Target, LSm3 (U6 snRNA-associated Sm-like protein): MSTAASPAAPAATTNPPVQSSVEEPLDLVRLSLDENIYVKLRGDRELRGKLHAFDQHLNMVLGDVEENVTHVDLNPETQEEIVRTTSRKVDMLFVRGDGVILVSPPAKAV
Starting binder, a nanobody: QVQLQESGGGLVQAGGSLRLSCAASGSISSVDAVGWYRQAPGKQREFVAISWKEGTKYAGSVKGRFTISRDNAKNTVYLQMNSLEPEDTAVYYCNVQLDGDDYWGQGTQVTVSA

Backbone model:
């Protein structure tokens, strides 16, 4: 087995590196196919929906999606933060993988 | 805003083939994804096929029998359906995703008789 792409850092003498295998993070997403998942996106967007498809870049197709977007506005007179949440349902949504922060597996995982 | 119009549905005997077409009102060469969904009477709408830059996915029930494709010069998305079965009877909907927005056609009826 070649680990030429994996750095074998020699800094482990006093605190040896825990053997880290690169988990296949997409294996967790593959197990969630046809299940409802949670996706956190950039821009304070959260999605809950059924995972129909995905690829190695975390591009995803979700169905029956509930989207929640959090907005923070500033009252210009009082400088008070005003937080509001917009919710909507989307029948099918293509999610660009480059905007994904977090994918959580089906319910009951936490 | 993209408008979509499906066509090519109809009545076909089991084992037959149909090709559905979905004409788009604008260029589809730069859309994020194109896809097909279907809804049988009394059932929820279900995923059939989707194609994006990096991949193509099919529902397990249609894999090997259906093929999604597109012709960017004609701004048209296709679904080639082979080896049709009565269980494929449904209204088929075309879908396009562009810039975070989701566009649907009105649907075309496909009926597969025994």
């Amino acid at each position: 087995m070649s680990t030429a792409a994996s750095p074998a850092a020699p800094a482990a003498t006093t605190n040896p590196p825990v053997q880290s295998s690169v988990e296949e993070p997409l294996d967790l997403v593959r197990l969630s196919l046809d299940e409802n998942i949670y996706v956190k996106l950039r821009g304070d967007r959260e999605l809950r929906g059924k995972l129909h498809a995905f690829d190695q870049h975390l591009n995803m197709v979700l169905g029956d999606v509930e989207e929640n977007v959090t907005h923070v506005d500033l009252n210009p007179e009082t400088q008070e933060e005003i937080v509001r949440t917009t919710s909507r349902k989307v029948d099918m949504l293509f999610v660009r993988g480059d905007g994904v922060i977090l994918v959580s597996p089906p319910a009951k995982a936490v | 805003q993209v408008q979509l119009q499906e066509s090519g549905g109809g009545l076909v005997q089991a084992g037959g083939s149909l090709r559905l077409s979905c004409a788009a009102s604008g260029s589809i060469s730069s859309v994020d994804a194109v896809g097909w969904y279907r809804q049988a009477p009394g059932k929820q709408r279900e995923f059939v096929a989707i194609s994006w830059k990096e991949g193509t996915k099919y529902a397990g029930s249609v894999k090997g029998r259906f093929t999604i494709s597109r012709d960017n010069a004609k701004n048209t998305v296709y679904l080639q359906m082979n080896s049709l079965e009565p269980e494929d009877t449904a209204v088929y909907y075309c879908n396009v995703q562009l810039d975070g927005d989701d566009y649907w056609g009105q649907g075309t009826q496909v009926t597969v008789s025994a």

The site on LSm3 lies mostly on strands. Phe54, Val61, Met92, Leu93 and Phe94 offer greasy surface, Asn59 and Asp55 are polar or charged, and Arg88, Asp91 and Arg96 add charge near one another. A binder here has to cover the greasy part and answer the charges. Every structure and every outcome below is computed, not measured, so whether any of these designs really binds is unknown. Residues are numbered sequentially along each chain, so nanobody numbers may differ from standard antibody schemes.

## Mutant 1: Gln97Ile

Problem: Gln97 is in CDR3 of the binder. The starting design has no reliably predicted placement on LSm3, so the contacts of Gln97 are unknown. What happens when this polar, flexible side chain becomes a greasy, branched one?

Solution: The mutant scores below the starting design, which stays the running best. Its placement is also unreliable, so the contacts cannot explain the drop. What is certain is only that isoleucine gives up the side-chain amide, and with it any hydrogen bond there.

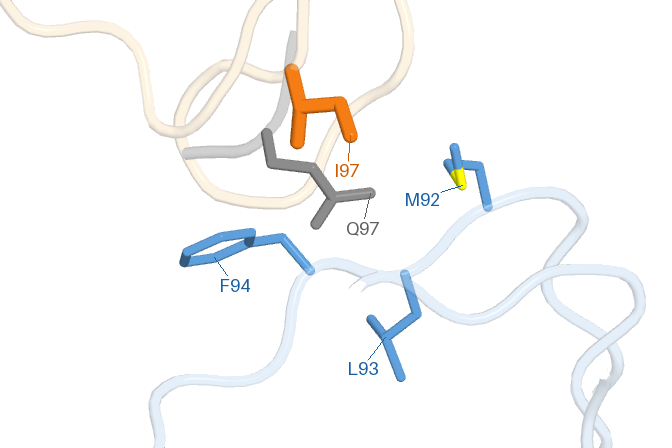
Gln97Ile in the binder, old side chain gray and new one orange, near target residues Met92, Leu93 and Phe94 in blue. Dashes in these pictures mark polar contacts in a single prediction; a bond that most other predictions lack is treated as absent in the text.

## Mutant 2: Lys53Arg with Lys57Ile

Problem: Both lysines sit in CDR2, and their contacts in the starting design are likewise unknown. Lys53Arg keeps the positive charge; Lys57Ile swaps charge for a greasy side chain. Does the pair help?

Solution: Predicted binding is far stronger, and both substitutions carry forward in the new running best. A confident placement now appears. Ile57 rests against the target's Phe54, Asp55 and Asn59, while Arg53 holds no lasting contact. A greasy side chain plausibly suits Phe54 better than a charged one, but the two changes came together, so their shares cannot be separated.

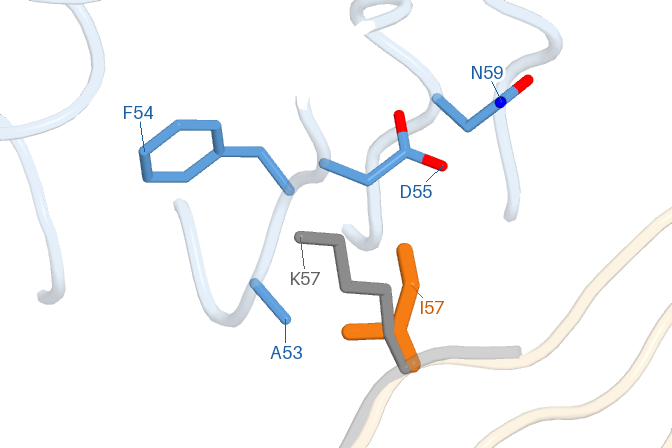
Lys57Ile near target residues Ala53, Phe54, Asp55 and Asn59, with the old binder laid onto the new pose.

## Mutant 3: Asp102His

Problem: Asp102, in CDR3, sits close to the target's Asp91, two negative charges side by side. Does histidine, which removes the binder's negative charge, do better?

Solution: The mutant scores below the running best, which is kept. Yet the clash of charges is gone, and His102 hydrogen-bonds to the backbone of Met92. These contacts look like a gain, so they do not explain the weaker prediction.

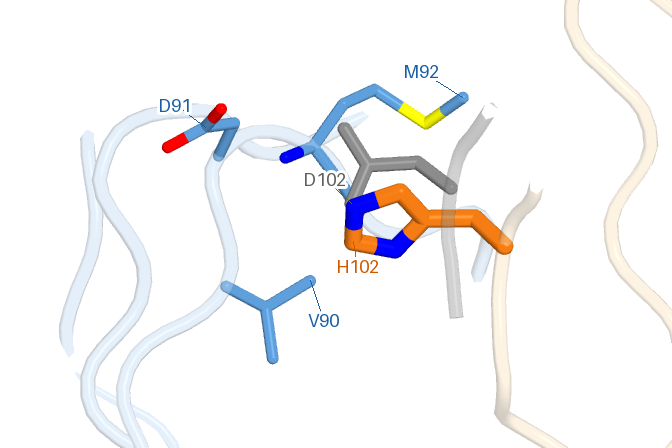
Asp102His near target residues Val90, Asp91 and Met92.

## Mutant 4: Trp52Asn with Asp102Met

Problem: Trp52, in CDR2, lies against the target's Asn59 and Phe94; Asp102 still faces Asp91. What if the large aromatic becomes a small polar residue while the acid becomes a greasy one?

Solution: Far weaker predicted binding, and the running best stands. No dependable placement remains, so the new contacts are unknown. Asparagine cannot offer Phe94 the broad aromatic surface of tryptophan, which may contribute, though the pair leaves the blame undivided.

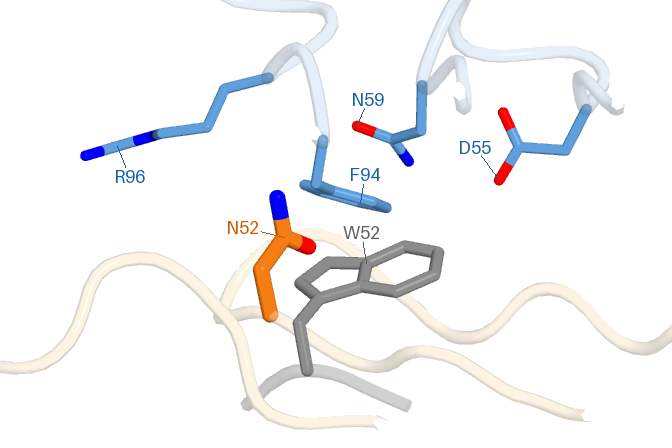
Trp52Asn near target residues Asp55, Asn59, Phe94 and Arg96.

## Mutant 5: Trp52Phe

Problem: Trp52 covers Asn59 and Phe94 of the target. Is a smaller aromatic ring enough?

Solution: Not by this prediction: the mutant scores below the running best, and Trp52 stays. Phe52 still touches both Asn59 and Phe94. Elsewhere, Gln97 gains a hydrogen bond to the backbone of Met92, while Arg53 comes near the target's like-charged Arg96. The smaller ring probably covers less surface, a loss that a list of touched residues would not show.

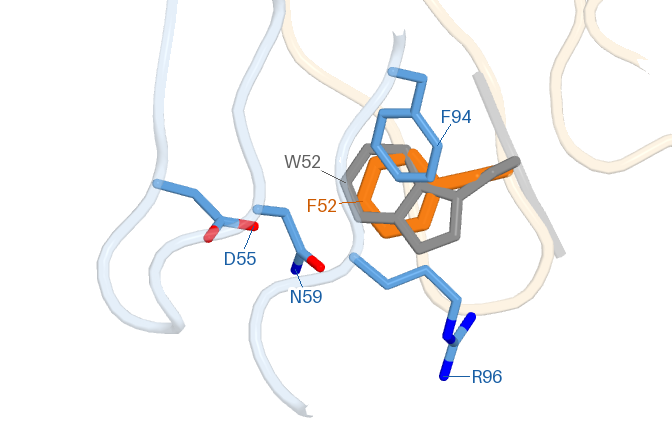
Trp52Phe near target residues Asp55, Asn59, Phe94 and Arg96.

## Mutant 6: Gln97Asn

Problem: In the running best, Gln97 lies against Leu93 and Phe94, and its side chain hydrogen-bonds to the backbone of Phe94. Can asparagine, with the same amide on a shorter chain, do the same work?

Solution: Predicted binding is far weaker, so glutamine is retained. The binder takes up a different pose in which Asn97 touches Phe94 but loses both Leu93 and the hydrogen bond. The likely reason is reach: asparagine is one carbon shorter.

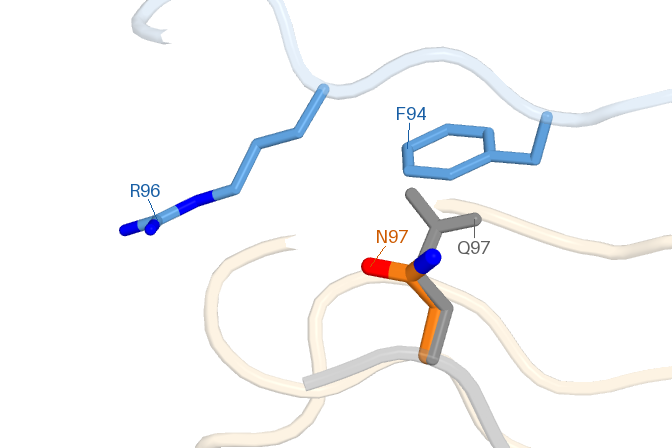
Gln97Asn near target residues Phe94 and Arg96, with the old binder laid onto the new pose.

## Mutant 7: Ala33Trp with Trp52Asp

Problem: Ala33, in CDR1, is a small residue against Phe94; Trp52 covers Phe94 and Asn59. Can the aromatic bulk move from position 52 to position 33, leaving an acid behind?

Solution: The mutant scores far below the running best, which does not change. The predicted placement is no longer trustworthy, so neither new residue can be assigned contacts. A charged aspartate is a poor match for greasy Phe94, and tryptophan may be too large for alanine's place; the trial cannot say which matters more.

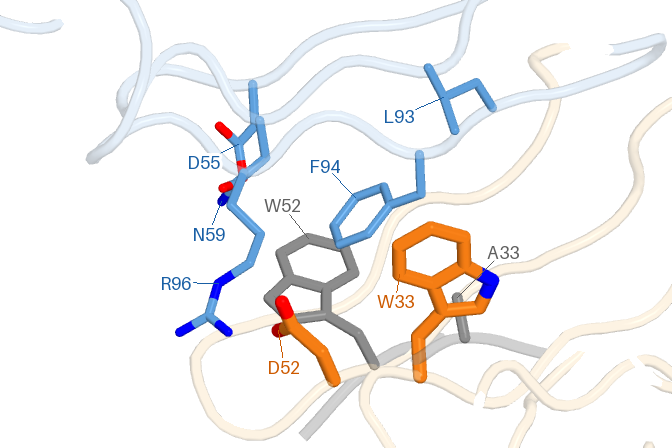
Trp52Asp and Ala33Trp near target residues Asp55, Asn59, Leu93, Phe94 and Arg96.

## Mutant 8: Ile50Val with Glu54Pro

Problem: Both residues are in CDR2. Ile50 fits against the target's Val61 and Phe94, and Glu54 forms a salt bridge with Arg96. What follows from trimming the first and replacing the second with proline?

Solution: A large drop in predicted binding; neither substitution is kept. The placement is lost. Proline has no charge with which to pair with Arg96, which probably hurts, but the smaller Val50 could share the blame.

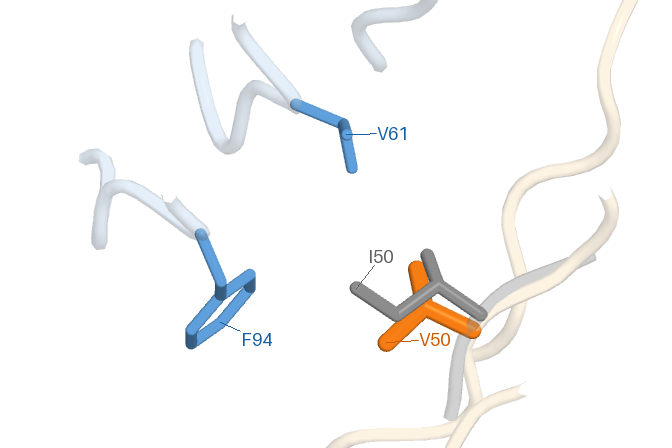
Ile50Val near target residues Val61 and Phe94.

## Mutant 9: Trp52Tyr with Ile57Asn

Problem: Trp52 touches Asn59 and Phe94, and Ile57 touches Phe54, Asp55 and Asn59. Would tyrosine and asparagine, both more polar at their tips, suit this mixed surface?

Solution: They score far below the running best, which remains in place. No credible pose is left to show new contacts. Asparagine gives up the greasy surface that Ile57 offers Phe54, a likely cost, though the effect of Tyr52 is not isolated.

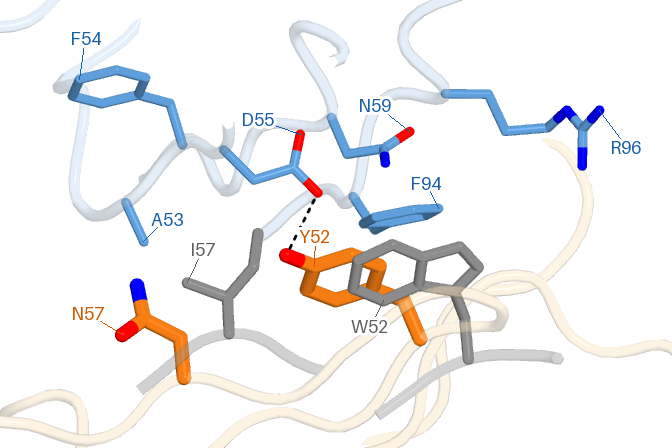
Trp52Tyr and Ile57Asn near target residues Ala53, Phe54, Asp55, Asn59, Phe94 and Arg96.

## Mutant 10: Asp32Met

Problem: Asp32, in CDR1, makes only slight contact with the target's Phe94. Does a long, greasy side chain make more of the position?

Solution: The score is about level with the running best, so Asp32 is kept. Met32 does reach further, lying against Phe94 and Arg96. The added contact brings no clear predicted benefit, and the contacts do not show why.

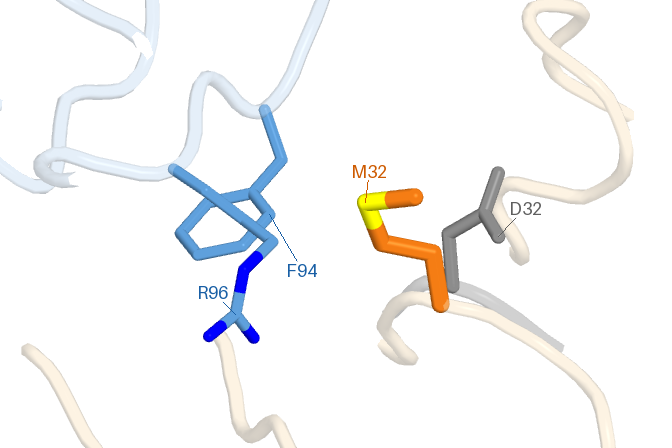
Asp32Met near target residues Phe94 and Arg96.

## Mutant 11: Ala33Ile with Glu54Ser

Problem: Ala33 rests on Phe94, and Glu54 is paired with Arg96. What if the first grows and the second loses its charge?

Solution: Predicted binding is far weaker, and the running best is unchanged. The pose cannot be trusted, so no new contacts can be read. Serine cannot form a salt bridge with Arg96, a plausible part of the loss; the larger Ile33 may be another.

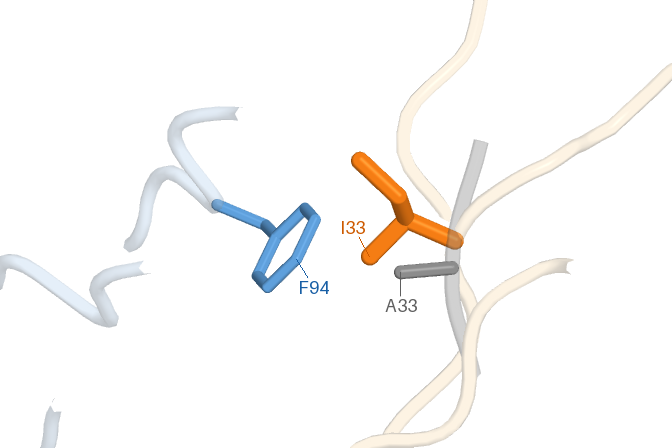
Ala33Ile near target residue Phe94.

## Mutant 12: Gln97Val

Problem: Gln97 touches Leu93 and Phe94 and hydrogen-bonds to the backbone of Phe94. Can a compact greasy side chain replace it?

Solution: The mutant scores far below the running best, and Gln97 stays. The pose shifts and Val97 keeps no stable hold on the target. Also gone are the backbone hydrogen bond from Gly100 to Arg88, the salt bridge from Asp101 to Arg88, and the closeness of Asp102 to Asp91. Valine is shorter and has no side-chain hydrogen bond to give, which probably loosens CDR3.

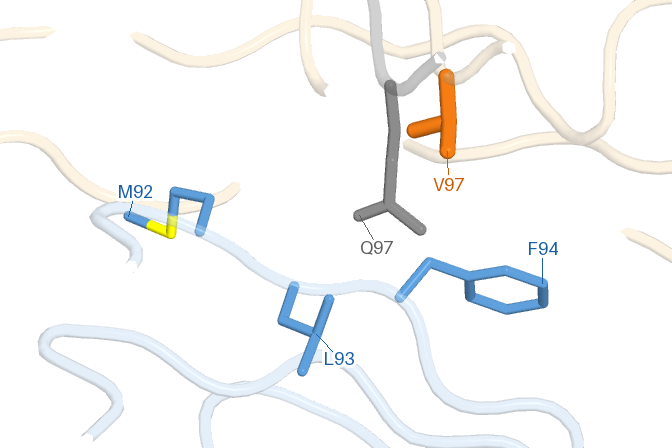
Gln97Val near target residues Met92, Leu93 and Phe94.

## Mutant 13: Asp102Ser

Problem: Asp102 still places its negative charge near the target's Asp91. What does a small, neutral, polar serine do there?

Solution: It scores above the running best, and Ser102 carries forward. Ser102 hydrogen-bonds to Asp91, as does Trp104, and Gln97 adds a bond to the backbone of Met92. The likely reason is that a repulsion between like charges gives way to a hydrogen bond.

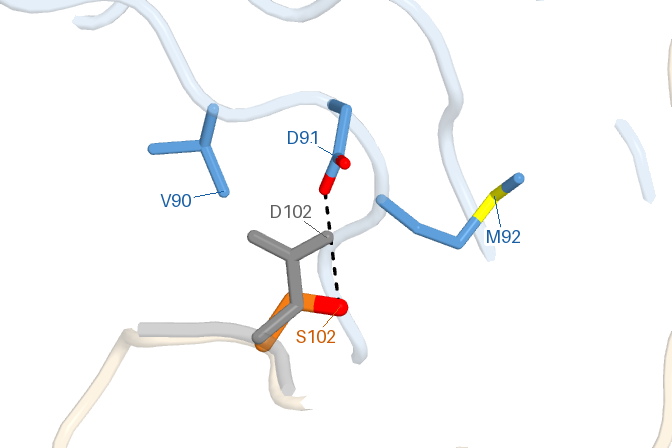
Asp102Ser near target residues Val90, Asp91 and Met92.

## Mutant 14: Ile57Pro

Problem: In the new running best, Ile57 lies against Phe54 and Asp55. Can rigid proline, also nonpolar, take over?

Solution: No; predicted binding is far weaker and Ile57 is retained. The placement becomes unreliable. Proline is smaller and restricts the backbone, so it may both cover less of Phe54 and disturb the loop.

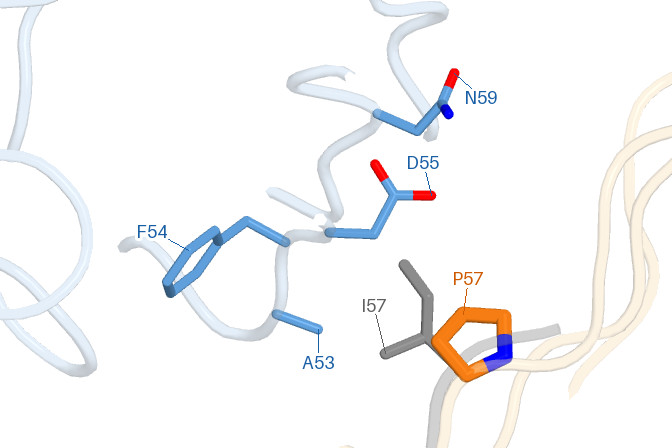
Ile57Pro near target residues Ala53, Phe54, Asp55 and Asn59, with the mutant laid onto the earlier design's pose.

## Mutant 15: Trp52Phe with Ser102Ala

Problem: Trp52 covers Asn59 and Phe94; Ser102 hydrogen-bonds to Asp91. What happens when one ring shrinks and one hydroxyl disappears?

Solution: The pair scores far below the running best, which is kept. Phe52 still meets Asn59 and Phe94, but Ala102 makes no lasting contact. Tyr37 loses Val61, and Gln97 loses Leu93 and its bond to the backbone of Met92. Alanine cannot replace serine's side-chain hydrogen bond, a probable part of a loss the two substitutions share.

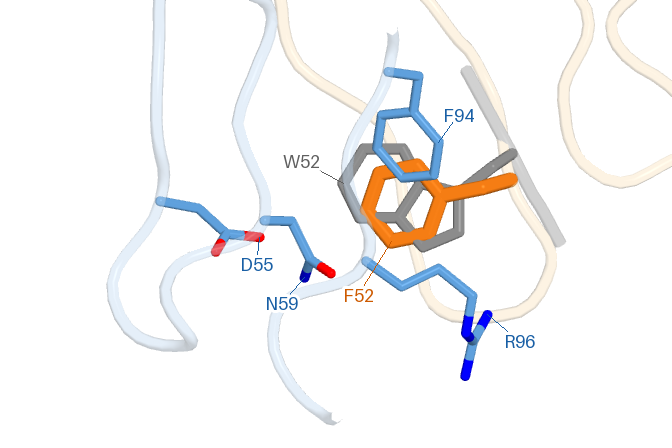
Trp52Phe near target residues Asp55, Asn59, Phe94 and Arg96.

## Mutant 16: Gln97Trp with Ser102Lys

Problem: Gln97 touches Leu93 and Phe94 and hydrogen-bonds to the backbone of Met92 and Phe94, while Ser102 bonds to Asp91. Can a large aromatic and a positive charge improve CDR3?

Solution: Predicted binding is far weaker, and the running best stands. No firm pose supports any new contact, even though lysine's charge is opposite to that of Asp91. Tryptophan's bulk may not fit where glutamine did, but the pair does not settle it.

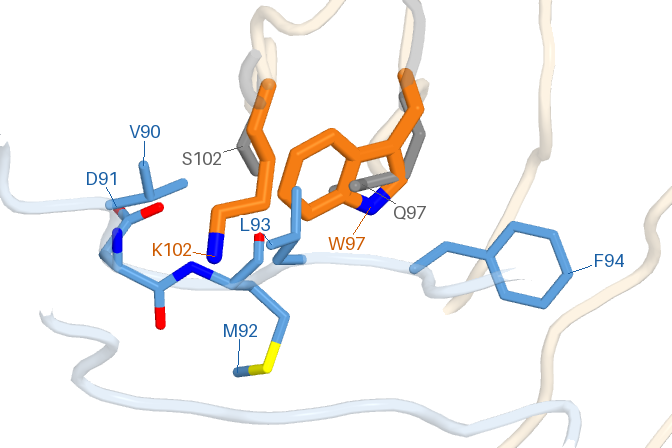
Gln97Trp and Ser102Lys near target residues Val90, Asp91, Met92, Leu93 and Phe94, with the mutant laid onto the earlier design's pose.

## The final design

The overall best is the mutant with Lys53Arg, Lys57Ile and Asp102Ser, predicted to bind far more strongly than the starting design.

Final binder: QVQLQESGGGLVQAGGSLRLSCAASGSISSVDAVGWYRQAPGKQREFVAISWREGTIYAGSVKGRFTISRDNAKNTVYLQMNSLEPEDTAVYYCNVQLDGDSYWGQGTQVTVSA

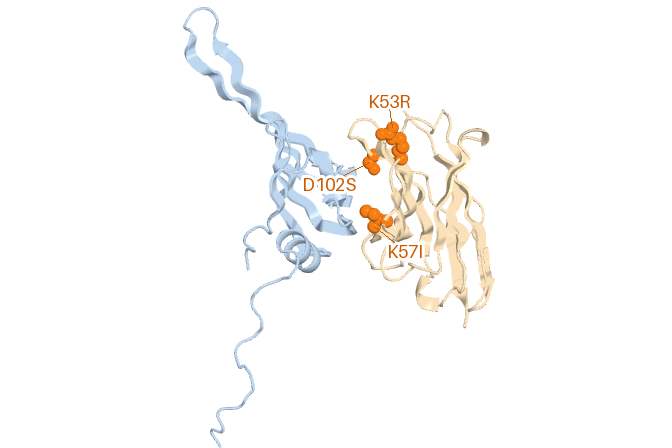
The whole final complex, target pale blue and binder pale orange, with the side chains that differ from the start as orange spheres.

## What this target wants from a binder

The predictions favor a broad aromatic at position 52 against Asn59 and Phe94. Tryptophan leads; phenylalanine alone is worse, and tyrosine was tried only in a pair. Position 57 favors greasy isoleucine beside Phe54 and Asp55, and proline is to be avoided.

Position 97 favors glutamine, long enough to touch Leu93 and Phe94 and polar enough to bond to the strand backbone; isoleucine, asparagine and valine each score lower. At position 102, serine suits Asp91 better than aspartate or histidine. Methionine, alanine and lysine there were tried only in losing pairs.

Keeping Glu54 opposite Arg96, Ala33 against Phe94 and Ile50 against Val61 and Phe94 looks prudent, but their replacements were never tested alone. In the final model, Asp101 pairs with Arg88, and Tyr37, Phe47 and Trp104 add framework contacts that were never varied. Avoid placing negative charge beside Asp91, and do not count on extra contact alone: Met32 gains some without a clear predicted benefit.